The binder covers a helical face of L-2,4-diaminobutyric acid acetyltransferase from Amycolatopsis, where a hydrophobic patch lies among basic side chains and flanking loops. All structures and outcomes described here are computed, and none has been measured.

Target sequence: MSITTHGPEPRALPGIRLRRPTIADAVAIHQLVVRSPPLDVNSVYAYLLWCRDFAATSVVAVRGNRLAGFVTGYRPPRDPATYFAWQSAVDPALTRPGLAFAMMTEVADRARRTGARFFETTVNPGNRAVVMLVRKLARHYGGAPEVSTLFESADLGGDHEPEVRYRFPLPAPGIEIDGTG

Starting minibinder, 94 residues: MVDMTIRVSGTSRGVYDIMNALFDIADPIVDALRESGEEDAYFDPDLETDETNDPDALITAVARVRISRDHADELERRTREFGRREGATVEITR

The binder's first helix lies along target residues Arg128 to Arg139, while its second strand reaches the target's N-terminal loop. Each mutant is built on and compared with the current lead, initially this starting design.

The first mutant changes asparagine 20 to tyrosine, phenylalanine 23 to aspartate and aspartate 24 to glutamate. Binder Asn20 hydrogen-bonds to the target backbone at Arg128 and Met132, Phe23 rests against target Arg135 and Lys136, and Asp24 pairs with Arg135. The predicted effect is strongly negative, and no reliable binding arrangement emerges. Crowding at position 20 or lost aromatic packing could be responsible, but the substitutions cannot be separated.

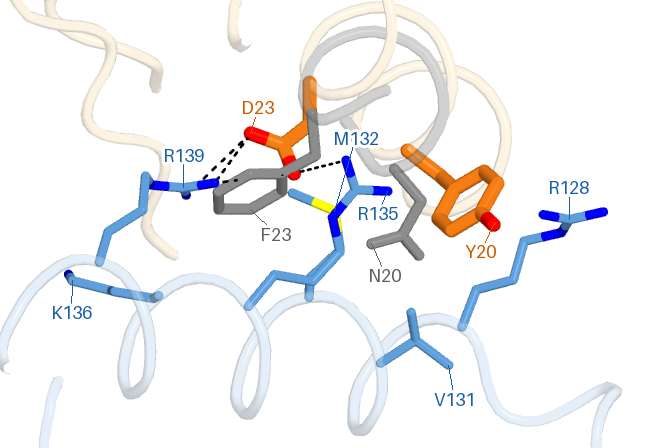
Asparagine 20 to tyrosine and phenylalanine 23 to aspartate, with old side chains gray, new ones orange and target residues, including Met132 and Arg135, blue. In every panel, a dashed line is a polar contact in that particular model; only those that persist from model to model count as bonds in the text.

Aspartate 27 to isoleucine replaces a residue that forms salt bridges with target Arg135 and Arg139. This mutant is predicted to bind more weakly. Isoleucine still touches Arg139, but nonpolar contact apparently cannot make up for charge pairing.

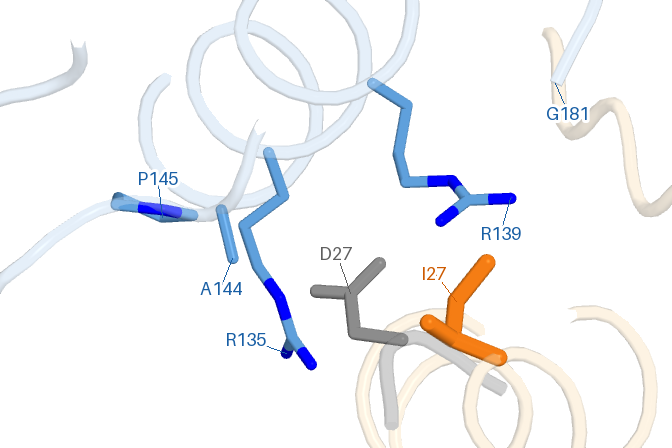
Aspartate 27 to isoleucine, beside target Arg135 and Arg139.

Proline 45 to glutamate alters a strand residue that contacts target Met132 and hydrogen-bonds through its backbone to Lys136. Predicted binding is much weaker. Both contacts survive, but the binder shifts, suggesting that proline's rigid ring helps position the strand.

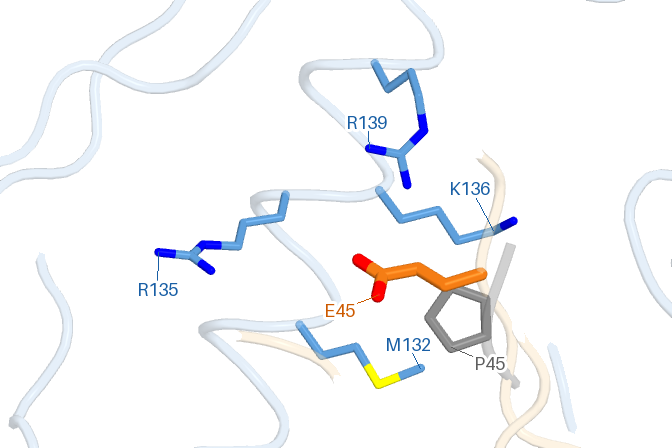
Proline 45 to glutamate, with target Met132 and Lys136.

Arginine 34 to glutamate reverses the charge of a side chain lying against target His6 and near Arg139. The predicted effect is strongly negative, and the binder cannot be placed with confidence. The contacts do not explain this, since an acid might be expected to suit the neighboring arginine.

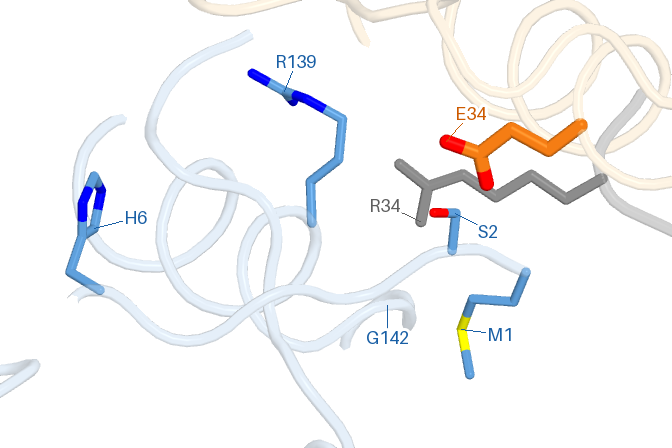
Arginine 34 to glutamate, near target His6 and Arg139.

Proline 45 to arginine puts a positive charge where the ring meets target Met132 and Lys136. The mutant is predicted to bind far more weakly, with no dependable pose. Repulsion from Lys136 may compound the loss of backbone restraint.

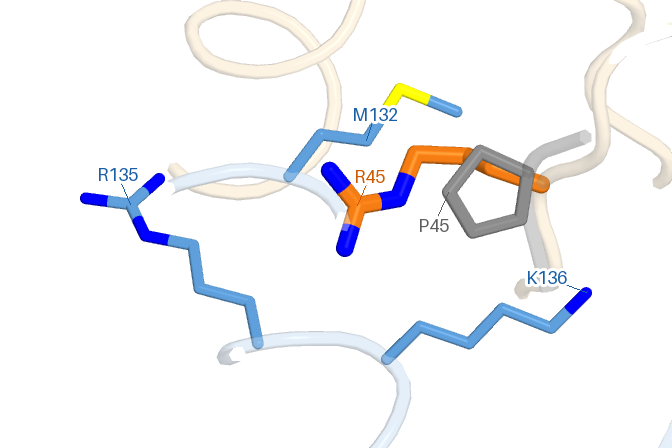
Proline 45 to arginine, with target Met132, Arg135 and Lys136.

Arginine 34 to tyrosine is combined with aspartate 44 to tyrosine. The arginine touches target His6, while the aspartate contacts target Pro8 and pairs with Lys136. The predicted effect is strongly negative. The binder docks differently, with its Tyr34 against target Arg96 and Pro97 and its Tyr44 lacking a stable partner. Either substitution could have unsettled the original arrangement.

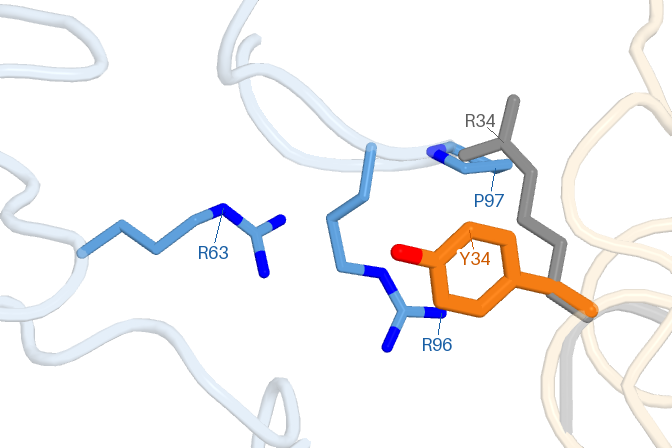
Arginine 34 to tyrosine near target Arg96 and Pro97, with the old binder superposed on the new pose.

Glutamate 51 to methionine changes a loop residue that only grazes target Val90 and Ala100. This mutant is predicted to bind more tightly and becomes the current lead. Methionine settles against target Ala129, and binder Asp50 gains contact with target Thr95. A flexible nonpolar chain probably suits this hydrophobic patch better than a carboxylate, which is costly to remove from water.

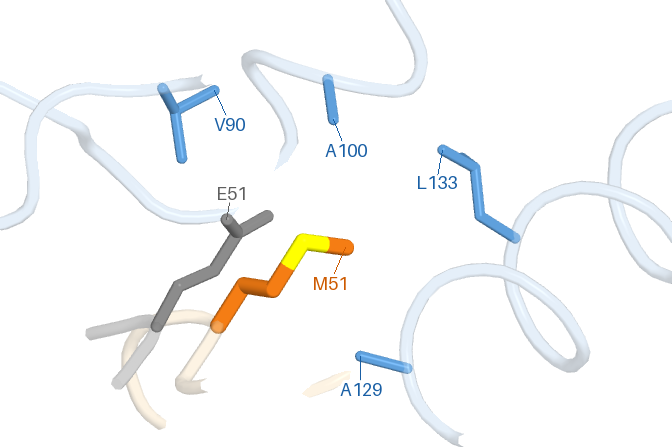
Glutamate 51 to methionine, among target Val90, Ala100, Ala129 and Leu133.

The next mutant changes tyrosine 16 to arginine and arginine 64 to lysine. The tyrosine lies across target Arg128, Ala129 and Met132, and the original arginine touches target Pro8. Binding is predicted to be much weaker. The binder shifts, and neither new residue keeps a steady contact. Exchanging an aromatic ring for a positive charge beside Arg128 is a plausible cause, though it is not tested alone.

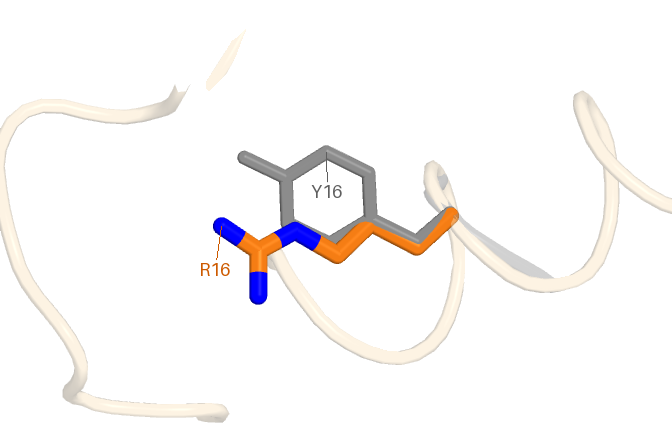
Tyrosine 16 to arginine, with the old binder superposed on the new pose.

Glutamate 39 to lysine, aspartate 46 to glutamate and glutamate 48 to lysine are made together. Binder Glu39 has no stable partner, Asp46 pairs with target Lys136, and Glu48 brushes target Arg11 and Pro97. Predicted binding is essentially unchanged, and the current lead stays. The new side chains all make only marginal contact, which suggests tolerant positions, although opposing effects could cancel.

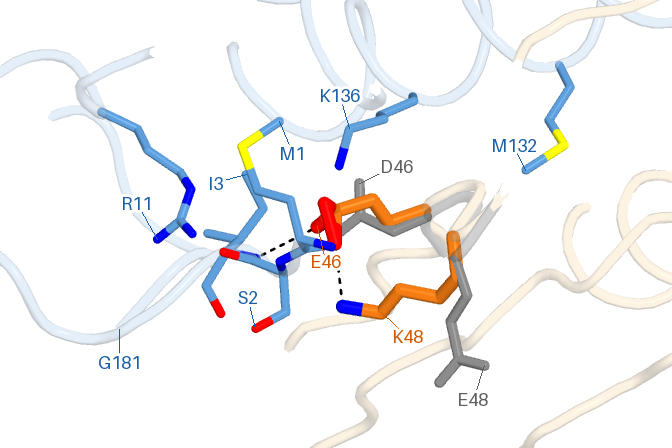
Aspartate 46 to glutamate and glutamate 48 to lysine, with target Arg11, Met132 and Lys136.

Tyrosine 42 to arginine accompanies aspartate 50 to proline. The tyrosine rests on target Gly7 and Pro8, and the aspartate on target Thr95. The predicted effect is positive, and both substitutions enter the current lead. Binder Arg42 makes no lasting contact, whereas Pro50 meets target Pro97. Ring packing and a stiffer loop may explain the gain, but neither substitution is isolated.

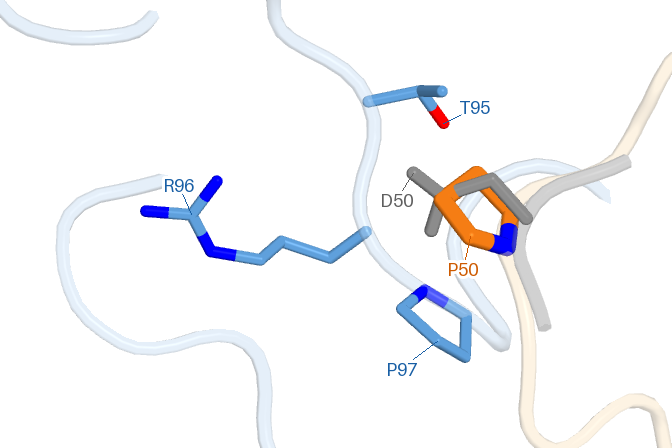
Aspartate 50 to proline, beside target Thr95, Arg96 and Pro97.

Serine 36 to arginine is paired with asparagine 53 to glutamine. The serine has no steady partner, while the asparagine hydrogen-bonds to target Asn127 and the backbone of Ala129. The predicted effect is neutral, and the pair is not kept. Binder Arg36 remains unengaged, and Gln53 retains only the bond to Asn127.

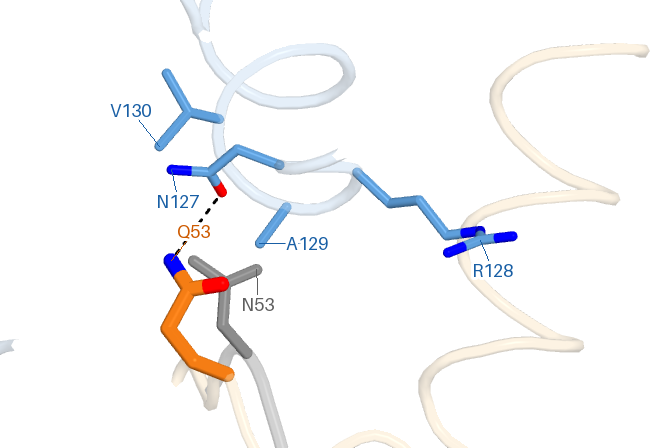
Asparagine 53 to glutamine, with target Asn127 and Ala129.

Asparagine 53 to glutamine is then made alone, at the same contact with target Asn127 and Ala129. Predicted binding is about the same, leaving the current lead in place. The longer amide again keeps the Asn127 bond and loses that to Ala129, which therefore seems dispensable.

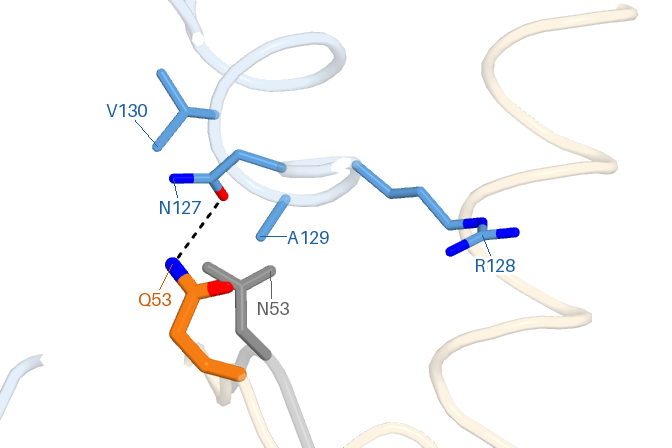
Asparagine 53 to glutamine, beside target residues Asn127 to Val130.

Another mutant combines proline 45 to glutamine with glutamate 48 to tyrosine. The proline engages target Met132 and Lys136, while the glutamate skims target Pro97. It is predicted to bind far more weakly. Glutamine keeps the backbone bond to Lys136 but loses Met132, and the tyrosine remains peripheral. Earlier results make proline loss the likelier cause.

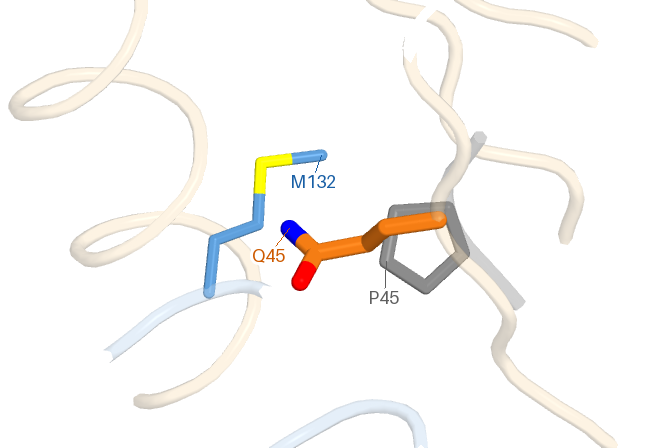
Proline 45 to glutamine, with target Met132.

Proline 45 to glutamate recurs in the current lead, where the proline still contacts target Met132 and Lys136. The predicted effect is again strongly negative. Glutamate preserves those contacts, but binder Asn20 and Phe23 lose their packing on Met132 and Lys136, respectively. Proline thus appears to support the fit of the neighboring helix as well.

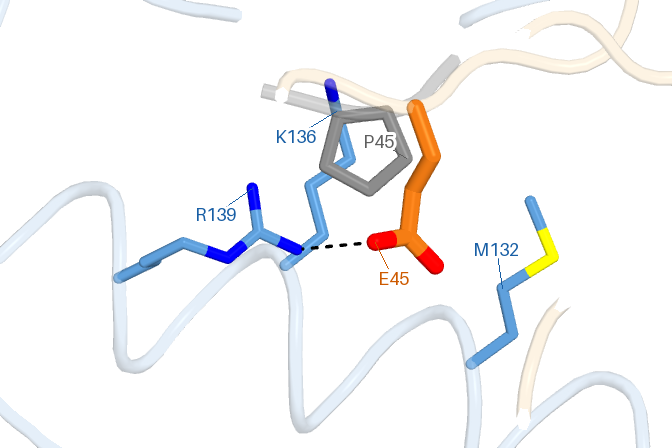
Proline 45 to glutamate, with target Met132, Lys136 and Arg139.

Glycine 14 to alanine and alanine 26 to leucine are combined with asparagine 53 to glutamine. Of the old residues, only the asparagine steadily contacts the target, at Asn127 and Ala129. The mutant is predicted to bind more tightly and becomes the current lead. Binder Gln53 bonds to Asn127, Ala14 and Leu26 make no stable target contact, and Phe43 now reaches target Arg139. Because glutamine alone is neutral, the gain probably involves one or both helix substitutions, perhaps through helix stabilization or better internal packing.

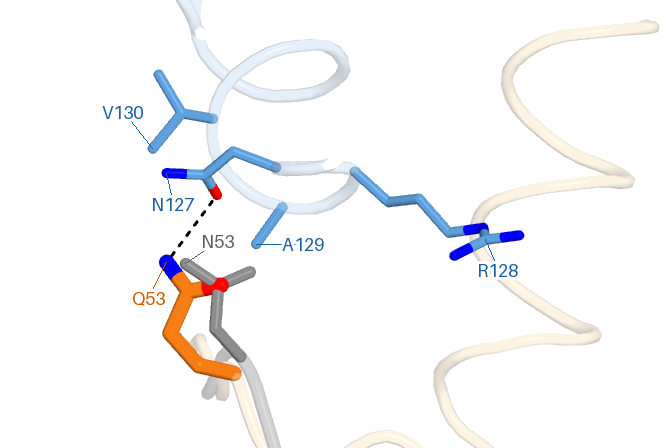
Asparagine 53 to glutamine, near target Asn127, Arg128 and Ala129.

Asparagine 20 to methionine, aspartate 24 to glutamine and leucine 47 to glutamine are introduced together. Binder Asn20 now only brushes the target helix, Asp24 pairs with target Arg135, and Leu47 contacts target Met132 while its backbone bonds to Arg11. The predicted effect is strongly negative. Binder Met20 touches target Val131, Gln24 has no steady partner, and Gln47 meets target Phe101 instead. The lost salt bridge and hydrophobic packing may both contribute.

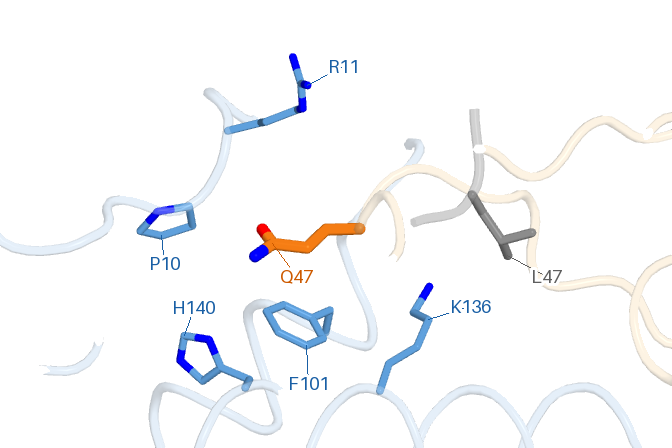
Leucine 47 to glutamine near target Arg11 and Phe101, with the old binder superposed on the new pose.

The best design overall carries Ala14, Leu26, Arg42, Pro50, Met51 and Gln53. It has a confidently modelled interface and is predicted to bind much more tightly than the starting design.

Its sequence: MVDMTIRVSGTSRAVYDIMNALFDILDPIVDALRESGEEDARFDPDLETPMTQDPDALITAVARVRISRDHADELERRTREFGRREGATVEITR

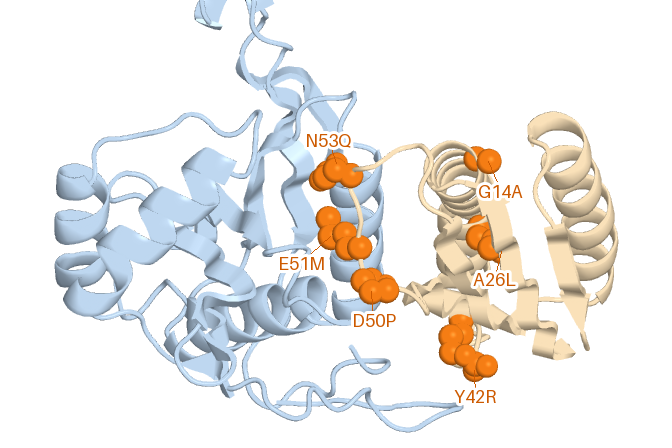
The final complex, with the target pale blue, the binder pale orange and substituted side chains as orange spheres.

The predictions favor a binder that meets this target's basic residues with acids and covers its hydrophobic patch. Binder Asp17 pairs with target Arg128, and binder Asp24, Asp27 and Asp31 with target Arg135 or Arg139, against which the aromatic Phe23 also rests. Binder Tyr16, Met19 and Leu47 surround target Met132. In the binder's loop, nonpolar Met51, the only individually isolated gain, covers target Ala129, Val130 and Leu133, flanked by Pro50 against target Pro97 and an amide at position 53 bonded to target Asn127. The predictions disfavor replacing binder Pro45 with a long polar or charged residue, making position 27 nonpolar or reversing the charge of Arg34. With less certainty, since these substitutions come in groups, they also argue against polar replacements for binder Tyr16, Phe23 and Leu47.